Reshaping a three-helix minibinder against a macrocin O-methyltransferase

The target is a macrocin O-methyltransferase from Planctomycetaceae, and the binder covers a patch with two characters. One part is helical and rich in acidic side chains. The other is a strand with greasy and histidine side chains and a backbone open to hydrogen bonds, flanked by loops that add a proline, aromatic residues and an arginine. The binder is a minibinder of 90 residues. Every structure here is modelled, and whether a substitution strengthens, weakens or preserves binding is likewise computed, not measured.

Target sequence: MGTGFLPDDVLGDMLNELINVPGDFAEVGVFRGALFKRLVAVAQVLKRKVHAFDSFVGMAEPTEHDHGLYKKGELSSGGVENFRKIILDSIKKHRDLAQAAQQNVGVLPGEILDDCFELWEGFVPECLEACPVNQFAFIYIDLDHHDPTHQALEWAWPRLAPGGLLGFDDYFPGREKLASPPIDRFLEKEVSNLHVLHLSNNQLFIRKRMLVAAKKNVA

Starting binder sequence: MEEELRELQRAFNAYVREVRRLRRRRAGRLSRRENRRIQRKFDAFNDAAEDYLRALRRGDEADIDEAQIEFLRRLLELRRELRDLFDADR

This is the structural model for those sequences.
């Protein structure tokens, strides 16, 4: 796995905090589905729908902001139907392993929902605009390039529920990953409306602050 | 809560290590004045991160809010300086 994602227990702890936060899960930019498979597994336990947004045919033509990081077509998943098959095979494999191991896996046999995920084919922003869902508990953005990261942020923030989590890949110090400047401008703009939950050499996770005045006064 | 704070501390430490790595890779390309400027911002970030972790441990929401705003401000100042100093490699 070439992504360097959080250990399973840390990601699981973050996602467990979403039990009482309404909304679906989303990943914008899924590549070959390493994180998406994990999100689907957790969302089945939590009875949530998970959305993937990707061209499934690789990167769009880079702009001058991107400094040649990736060429058009790189990071292809081999098409949306191939990706769907990969996810369905992963769901089936986890079900089969749970049955063989007497069900110590987090996904329960017989309760796996075939329609627990949706795939939105296209480039950002068009694939985002196609989705009618307006409330998410968790959104992860992994687009590598400047303009699509900015556009995904503009789409994501108003659709993230208070208390929800927003994660970013490619949050390195310096300029080596070109998604960072729009993320930094966003953080500056929203500095009083979020909490930082994780900051590493390649990932950032934040929580959208709850509105204190709108909180229910009943315990 | 203690486990979540230890994970955040480890994440901050990893970020600090990557900044140090970037600086070492580019050390010969910066003037003494530039190195002092980035060192001051690096130190301010570390101090703010420590203050944020301390505020989280105490649990006072007003202190947490204040410490996080300062942490983000210092983080963004450091990142802007890193980008400014290293964009000359374009």
């Amino acid at each position: 796995m070439g992504t360097g994602f959080l250990p399973d227990d840390v990601l699981g702890d973050m996602l467990n905090e979403l039990i009482n936060v309404p909304g679906d899960f989303a990943e914008v930019g899924v590549f070959r589905g390493a994180l998406f498979k994990r999100l689907v597994a957790v969302a089945q336990v939590l009875k949530r729908k998970v959305h993937a947004f990707d061209s499934f045919v690789g990167m769009a033509e880079p702009t001058e902001h991107d400094h040649g990081l990736y060429k058009k077509g790189e990071l292809s998943s081999g098409g949306v139907e191939n990706f769907r098959k990969i996810i369905l095979d992963s769901i089936k494999k986890h079900r089969d392993l749970a049955q063989a191991a007497q069900q110590n896996v987090g996904v329960l046999p017989g309760e796996i929902l075939d329609d627990c995920f949706e795939l939105w084919e296209g480039f950002v922003p068009e694939c985002l605009e196609a989705c009618p869902v307006n409330q998410f508990a968790f959104i992860y953005i992994d687009l590598d390039h400047h303009d699509p990261t900015h556009q995904a942020l503009e789409w994501a923030w108003p659709r993230l529920a208070p208390g929800g989590l927003l994660g970013f890949d490619d949050y390195f110090p310096g300029r080596e990953k070109l998604a960072s400047p729009p993320i930094d401008r966003f953080l500056e703009k929203e500095v009083s409306n979020l909490h930082v939950l994780h900051l590493s050499n390649n990932q950032l996770f934040i929580r959208k602050r709850m509105l204190v005045a709108a909180k229910k006064n009943v315990a | 809560m203690e486990e979540e704070l230890r994970e955040l501390q480890r994440a901050f430490n990893a970020y600090v290590r990557e900044v140090r790595r970037l600086r070492r890779r580019r050390a010969g390309r910066l003037s003494r004045r530039e190195n002092r400027r980035i060192q001051r911002k690096f130190d301010a970030f570390n101090d703010a991160a420590e203050d944020y972790l301390r505020a989280l441990r105490r649990g006072d929401e007003a202190d947490i809010d204040e410490a996080q705003i300062e942490f983000l401000r210092r983080l963004l100042e450091l990142r802007r300086e890193l980008r400014d100093l290293f964009d000359a490699d374009r």

In the starting model, binder helix 1 runs past target residues Val10 and Glu17, the strand around His198 and Leu199, and the loop at Pro173. Binder helix 3 spans the strand from Leu194 to Leu199 and the acidic helix holding Asp184 and Glu188. Binder helix 2 contributes mainly Tyr52. Each trial below alters the current lead, the best design so far. Try to guess each result before reading on.

The first trial is p.Glu7Arg. Binder Glu7, on helix 1, rests against target Val10, close to acidic residues. Adding p.Glu7Arg to the binder should make binding tighter, by a plain margin, so it becomes the current lead. In the model, Arg7 forms salt bridges with target Asp9 and Asp13. The likely reason is charge: a positive side chain suits this acidic surface better than a negative one.

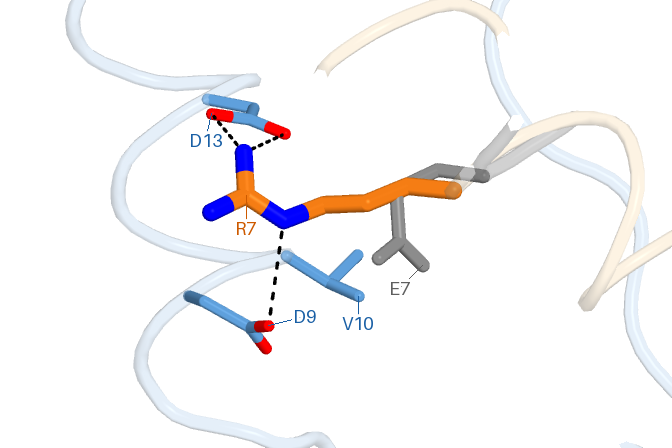
Close-up of p.Glu7Arg, with the old side chain in gray, the new one in orange, and target residues Asp9, Val10 and Asp13 in blue. Each close-up shows one of several predicted models, with close polar atoms joined by dashes; the text goes by what most predictions agree on, which may be fewer bonds.

The next trial combines p.Phe45Met/p.Arg79Lys. Binder Phe45, on helix 2, makes only marginal contact with target Leu199. Binder Arg79, on helix 3, has a salt bridge with target Asp184 and hydrogen bonds to Tyr171, Ser180 and the backbone of Phe172. The double change is predicted to hurt binding badly, and the lead stands. Lys79 keeps the Asp184 and Ser180 links but loses the hydrogen bonds to Tyr171 and Phe172, while the whole binder shifts. Lysine has fewer hydrogen-bonding groups than arginine, which may contribute, though the pair cannot be separated.

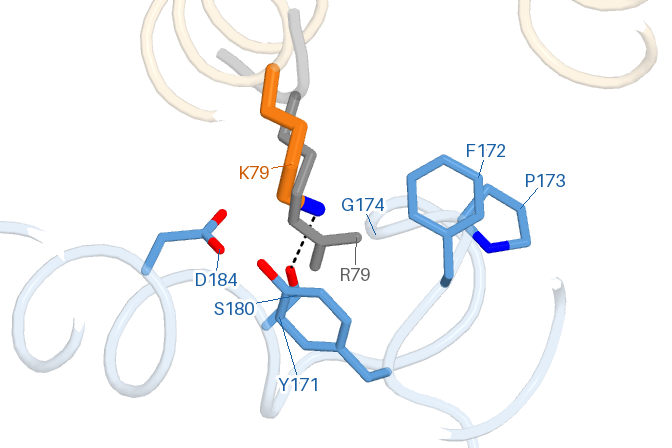
Close-up of p.Arg79Lys, with target residues Tyr171, Phe172, Pro173, Gly174, Ser180 and Asp184.

Now p.Ala11Met/p.Gln68Ile. Binder Ala11, on helix 1, touches target Ser200. Binder Gln68, on helix 3, hydrogen-bonds to the backbone of target Leu194 and lies against His195. Predicted effect on affinity: detrimental, and strongly so; the lead is kept. The modelled complex is too uncertain for its new contacts to be read. One plausible factor is that isoleucine's side chain cannot replace glutamine's hydrogen bond, but the larger Met11 could equally be at fault.

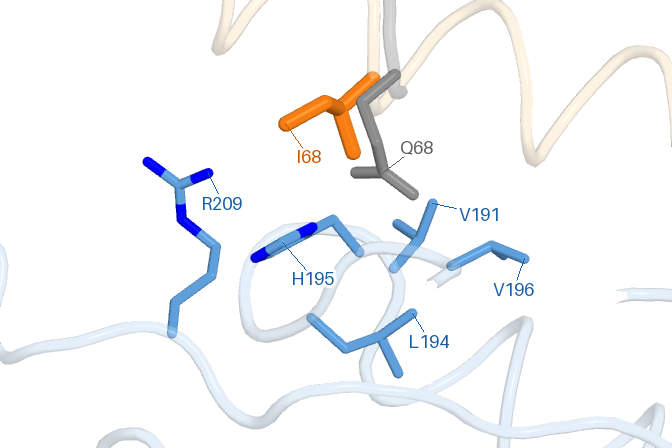
Close-up of p.Gln68Ile, with target residues Val191, Leu194, His195, Val196 and Arg209.

The trial of p.Leu22Gly stands alone. Binder Leu22, on helix 1, only grazes target Pro173 and Gly174. The variant's predicted binding plainly underperforms the current lead, which stays in place. Gly22 has no steady contact, the binder shifts, and Arg7 loses its salt bridges with target Asp9 and Asp13, although Leu8 gains contact with Leu199. Glycine offers no greasy side chain and tends to loosen a helix, so the cost may reach beyond the small contact lost.

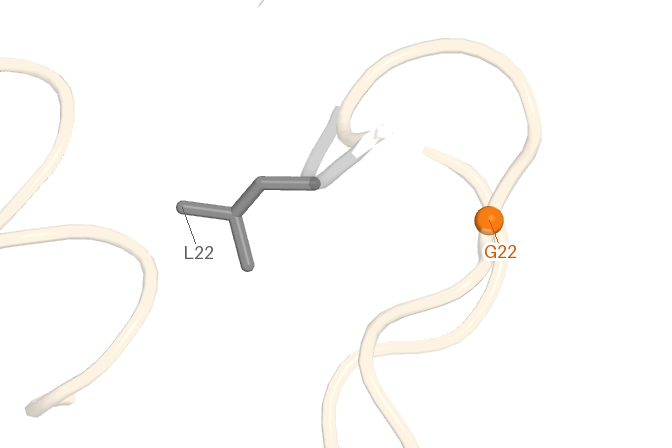
Close-up of p.Leu22Gly, with the old binder laid onto the new pose and no target residue close enough to be drawn.

Next comes p.Tyr15His/p.Arg79Lys. Binder Tyr15, on helix 1, lies against target Pro173, Leu199 and Ser200; Arg79 has the contacts described earlier. With both substitutions, the binder is predicted to bind the target far less tightly, so neither is adopted. His15 touches Phe172 and Pro173 but no longer Leu199. Lys79 keeps Asp184 and adds a salt bridge with Glu176, yet again loses the hydrogen bonds to Tyr171 and Phe172. The pose shifts once more. Histidine is smaller and more polar than tyrosine, a possible handicap here, but the trial does not isolate it.

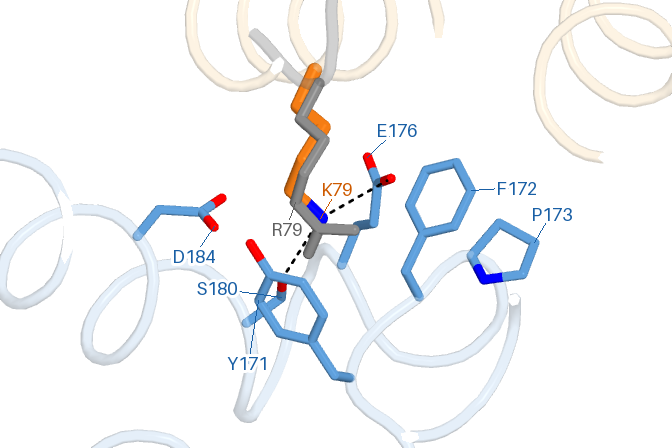
Close-up of p.Arg79Lys in the variant that also carries p.Tyr15His, with target residues Tyr171, Phe172, Pro173, Glu176, Ser180 and Asp184.

The trial p.Ile69Thr/p.Leu75Val trims two greasy residues on binder helix 3. Ile69 sits against target Val191 and Ser192, and Leu75 against Leu199. Adding the pair should make binding much weaker, and the lead is unchanged. Thr69 retains only a faint contact with Val191, while Val75 still meets Leu199. Lost greasy surface is a reasonable explanation, with the shares of the two changes unknown.

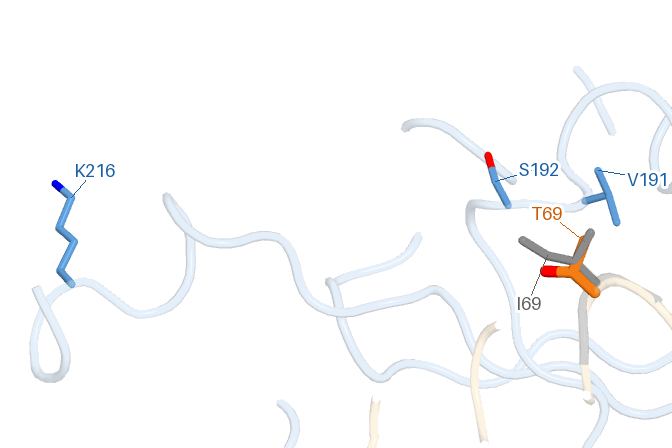
Close-up of p.Ile69Thr, with target residues Val191, Ser192 and Lys216.

A related trial is p.Phe12Val/p.Ile69Val. Binder Phe12, on helix 1, covers target Leu199; Ile69 again touches Val191 and Ser192. This double change is predicted to hurt binding, plainly but not drastically, and is set aside. Val12 has no steady contact with the target, and Val69 holds Val191 but not Ser192. Both new side chains are smaller, so reduced greasy contact probably matters.

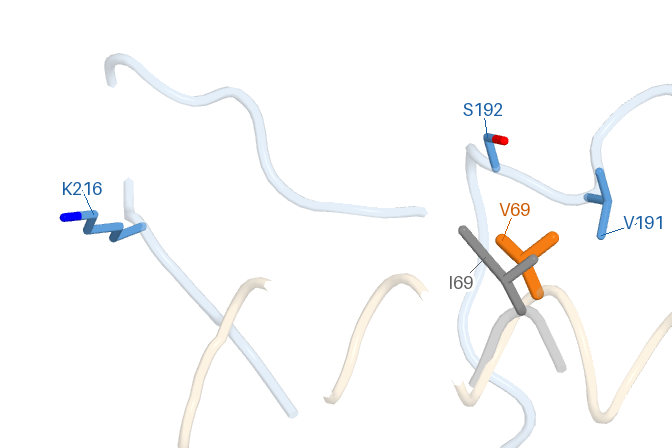
Close-up of p.Ile69Val, with target residues Val191, Ser192 and Lys216.

Then p.Glu18Gln/p.Gln68Ser. Binder Glu18, on helix 1, touches target Pro173 and Asn201; Gln68 bonds to the backbone of Leu194 and meets His195. Predicted effect on affinity: beneficial, by a plain margin, and both substitutions enter the current lead. Gln18 keeps Pro173 but not Asn201. Ser68 keeps both of its predecessor's contacts, and binder Leu8 now reaches target Leu197. These modest differences do not clearly explain the gain, nor show which substitution supplies it.

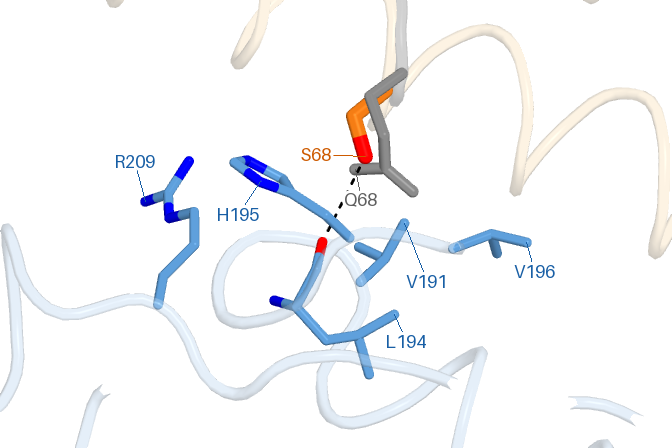
Close-up of p.Gln68Ser, with target residues Val191, Leu194, His195, Val196 and Arg209.

Two helix 1 residues change in p.Glu4Leu/p.Ala11Phe. Binder Glu4 lies near target Asp13 and Glu17, both of like charge, and Ala11 touches His198. The variant's binding is predicted to fall plainly short of the current lead, which remains. Leu4 rests against Glu17, and Phe11 reaches Val10 as well as His198. Contacts are not obviously poorer, so they leave the loss unexplained.

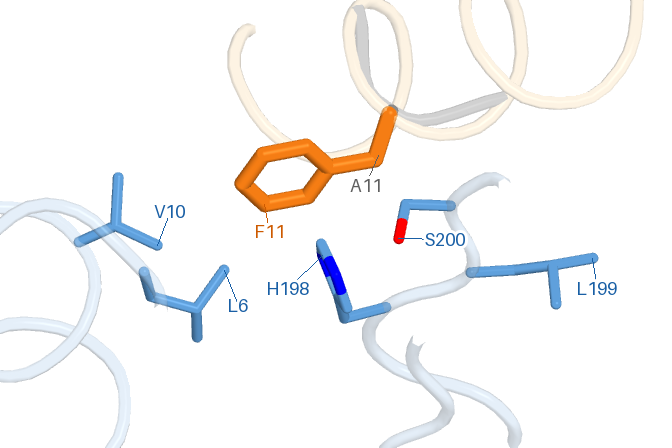
Close-up of p.Ala11Phe, with target residues Leu6, Val10, His198, Leu199 and Ser200.

In p.Arg7Lys/p.Tyr52Met, binder Arg7 starts with salt bridges to target Asp9 and Asp13, and Tyr52, on helix 2, with a hydrogen bond to the backbone of Val196. With these substitutions, the binder is predicted to bind less tightly, a plain loss, and the lead holds. Lys7 keeps only the Asp13 salt bridge. Met52 touches Val196 without the hydrogen bond, since its side chain lacks tyrosine's hydroxyl. Either change could weigh on the result.

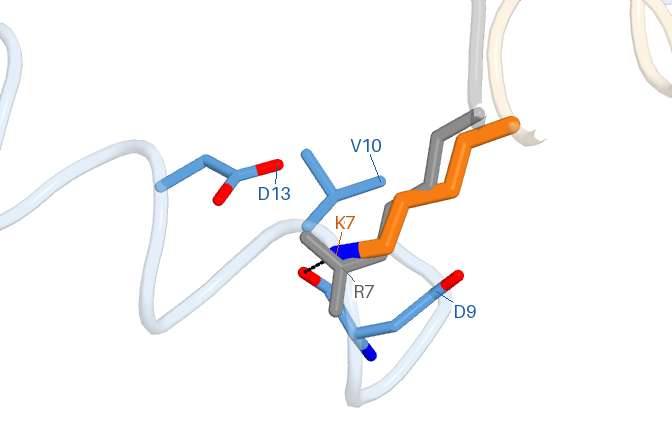
Close-up of p.Arg7Lys, with target residues Asp9, Val10 and Asp13.

The trial p.Ala11Ile/p.Ile64Thr again alters Ala11, which touches target His198, along with Ile64 on binder helix 3, which has a marginal contact with His195. Adding both should make binding weaker, by a plain margin, so they are dropped. Ile11 gains Val196 and Leu199, while Thr64 has no steady contact. Elsewhere, Leu8 loses Leu197 and Asp65 loses its hydrogen bond to His195. The bulkier Ile11 may disturb its surroundings, but that is tentative.

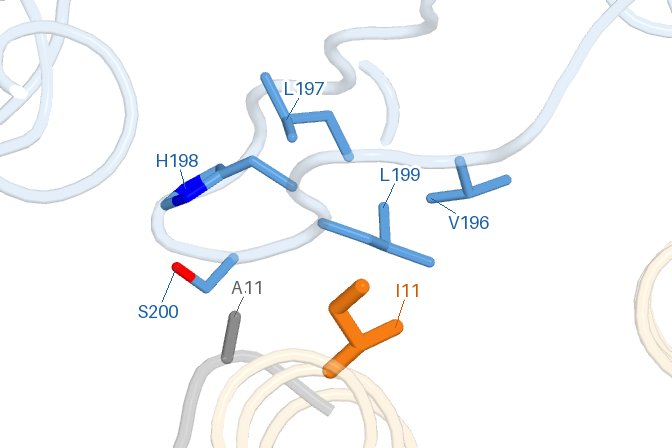
Close-up of p.Ala11Ile, with target residues Val196, Leu197, His198, Leu199 and Ser200.

Now p.Tyr15Asp/p.Phe45Ala. Binder Tyr15 lies against target Pro173 and Leu199, and Phe45 barely meets Leu199. This pair is predicted to hurt binding severely, leaving the lead as it was. The model gives no dependable placement, so new contacts cannot be described. Aspartate brings charge and no aromatic ring to a greasy spot, a likely though unisolated cause.

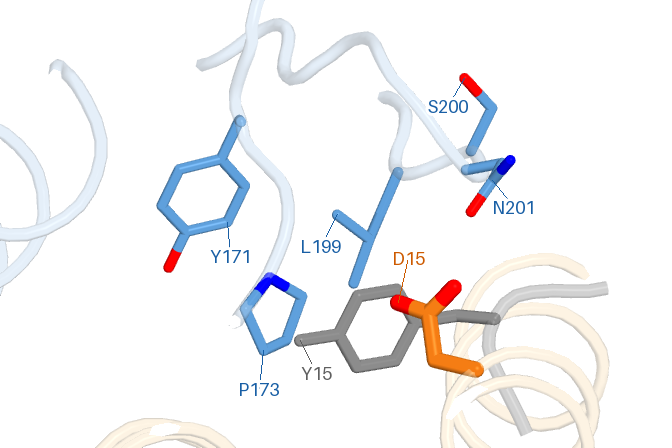
Close-up of p.Tyr15Asp, with target residues Tyr171, Pro173, Leu199, Ser200 and Asn201.

The trial p.Ala11Ser/p.Arg26Ala pairs binder Ala11, touching target His198, with Arg26, a helix 1 residue that has no steady target contact. Predicted effect on affinity: beneficial, plainly so, and both join the current lead. Ser11 keeps His198 and adds a hydrogen bond to the backbone of Leu199; Ala26 still touches nothing. Arg7 gives up its Asp9 salt bridge. The new hydrogen bond is the likeliest reason, though a contribution from Ala26 cannot be excluded.

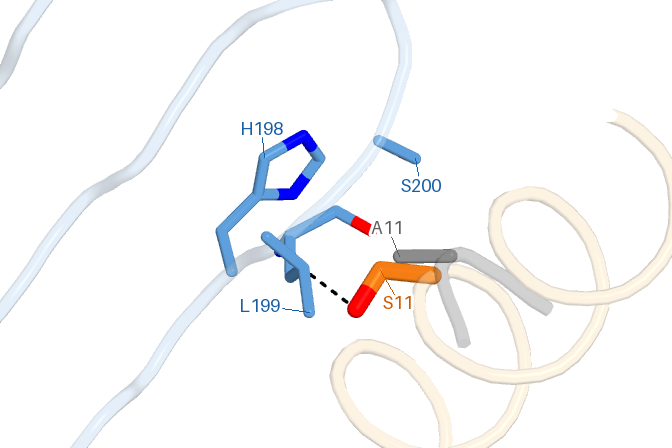
Close-up of p.Ala11Ser, with target residues His198, Leu199 and Ser200.

The single substitution p.Asp89Glu falls near the end of binder helix 3, where Asp89 has no steady target contact. The variant's predicted binding parallels that of the current lead, which is retained. Glu89 makes no steady contact either, and the charge is the same, which fits the result.

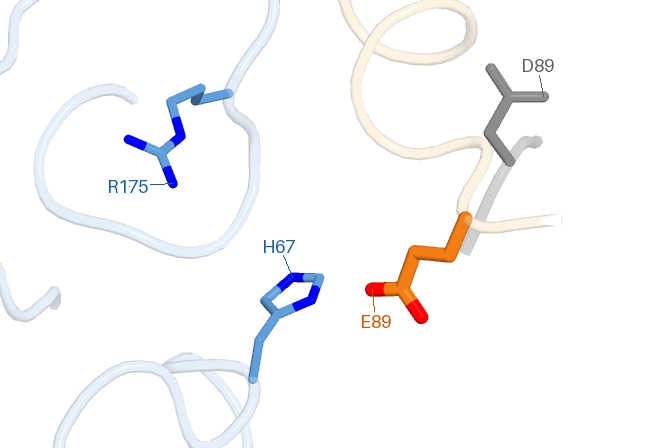
Close-up of p.Asp89Glu, with target residues His67 and Arg175.

In p.Tyr15Phe/p.Phe86Asp, binder Tyr15 covers target Pro173 and Leu199, while Phe86, on helix 3, touches Gly174. With both, the binder is predicted to bind about as tightly as before, and the lead is not replaced. Phe15 keeps both contacts, consistent with the aromatic ring mattering more than the hydroxyl. Asp86 gains a salt bridge with Arg175, but Leu22 loses Pro173, so gains and losses may offset.

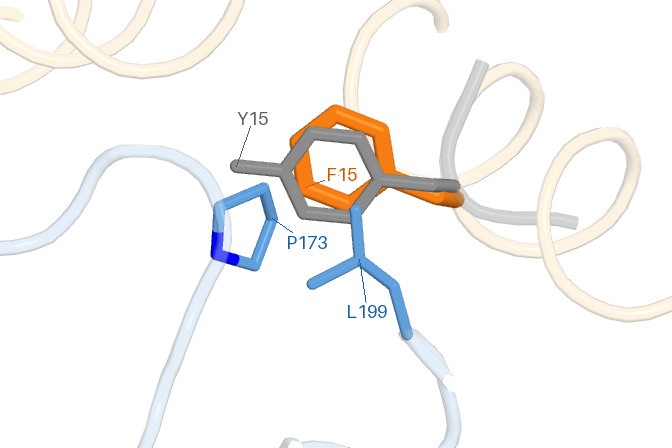
Close-up of p.Tyr15Phe, with target residues Pro173 and Leu199.

The trial p.Ser11Ala/p.Ser68Asn starts from Ser11, bonded to the backbone of target Leu199 and touching His198, and Ser68, bonded to the backbone of Leu194. The variant's binding is predicted to be plainly weaker than the current lead's, so both serines stay. Asn68 adds a hydrogen bond to the Val196 backbone and touches His195, but Ala11 cannot make the Leu199 bond. That loss is a plausible cause, though Gln18 also loses a hydrogen bond to Asn202.

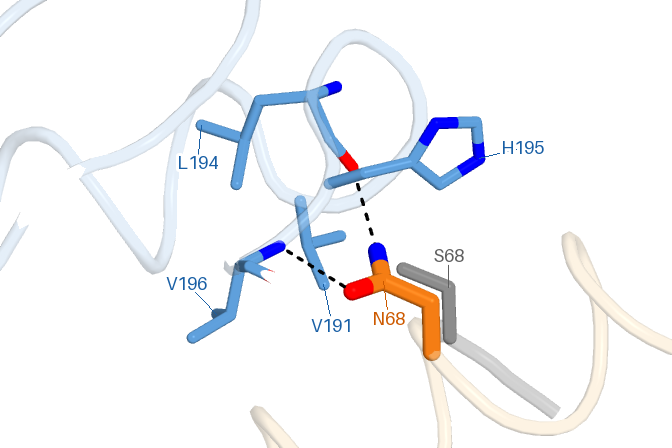
Close-up of p.Ser68Asn, with target residues Val191, Leu194, His195 and Val196.

Next, p.Glu3Arg/p.Phe12Met. Binder Glu3, on helix 1, has no steady target contact; Phe12 covers Leu199. The pair is predicted to be neutral for binding, and the lead is kept. Arg3 forms a salt bridge with target Asp13, while Met12 keeps only a backbone-to-backbone hydrogen bond with Leu199. A charge gain may balance the lost aromatic contact.

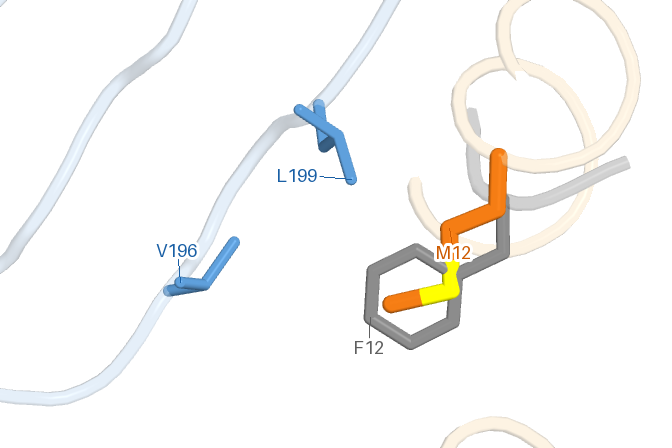
Close-up of p.Phe12Met, with target residues Val196 and Leu199.

In p.Arg7His/p.Glu61Asp, binder Arg7 rests against target Asp13, and Glu61, on helix 3, touches nothing steadily. Adding the pair should make binding no different, so the lead is unchanged. His7 hydrogen-bonds to Asp13 and touches Asp9; Asp61 remains without contact. Histidine can still engage the acidic patch, which may be why little is lost.

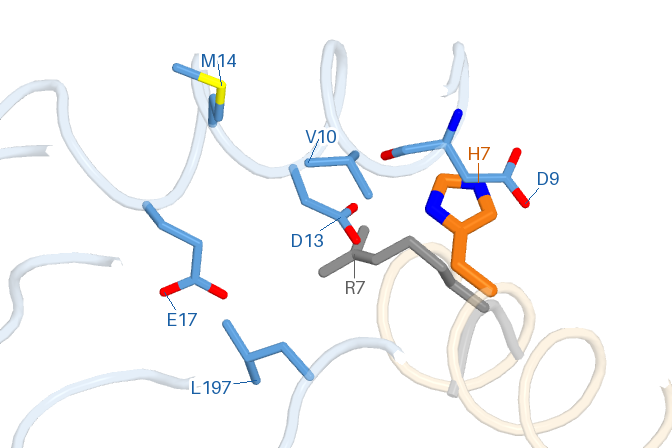
Close-up of p.Arg7His, with target residues Asp9, Val10, Asp13, Met14, Glu17 and Leu197.

The best design overall is therefore the lead set by p.Ala11Ser/p.Arg26Ala. It differs from the start by p.Glu7Arg, p.Ala11Ser, p.Glu18Gln, p.Arg26Ala and p.Gln68Ser, and its predicted improvement over the start is large.

Final binder sequence: MEEELRRLQRSFNAYVRQVRRLRRRAAGRLSRRENRRIQRKFDAFNDAAEDYLRALRRGDEADIDEASIEFLRRLLELRRELRDLFDADR

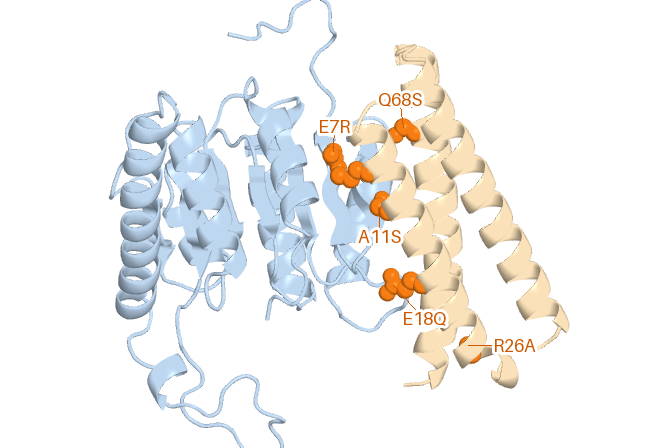
The whole final complex, with the target in pale blue, the binder in pale orange, and the side chains that differ from the start as orange spheres.

For this target, the predictions favor a binder that matches each part of the surface. Facing Asp9 and Asp13, position 7 wants a positive or hydrogen-bonding side chain: arginine beats glutamate on its own, and histidine is tolerated in a pair. Along the strand, positions 11 and 68 favor small polar residues. Serine appears at both in the best design, while larger residues at 11, and isoleucine or asparagine at 68, occur only in losing pairs. Tyr52 is best kept for its hydrogen bond to the strand.

Position 15 favors an aromatic ring, tyrosine or phenylalanine, against Pro173 and Leu199; histidine and aspartate appear in large losses. Greasy side chains suit positions 22, 69 and 75, though only the Leu22 result is isolated. Position 12 is less strict, since methionine is tolerated beside p.Glu3Arg. Arg79 is worth keeping near Asp184, as both pairs containing lysine there fare far worse. What to avoid is trimming greasy contacts, placing bulk at position 11, or giving up hydrogen bonds to the strand. Where changes came together, these remain leanings, not proofs.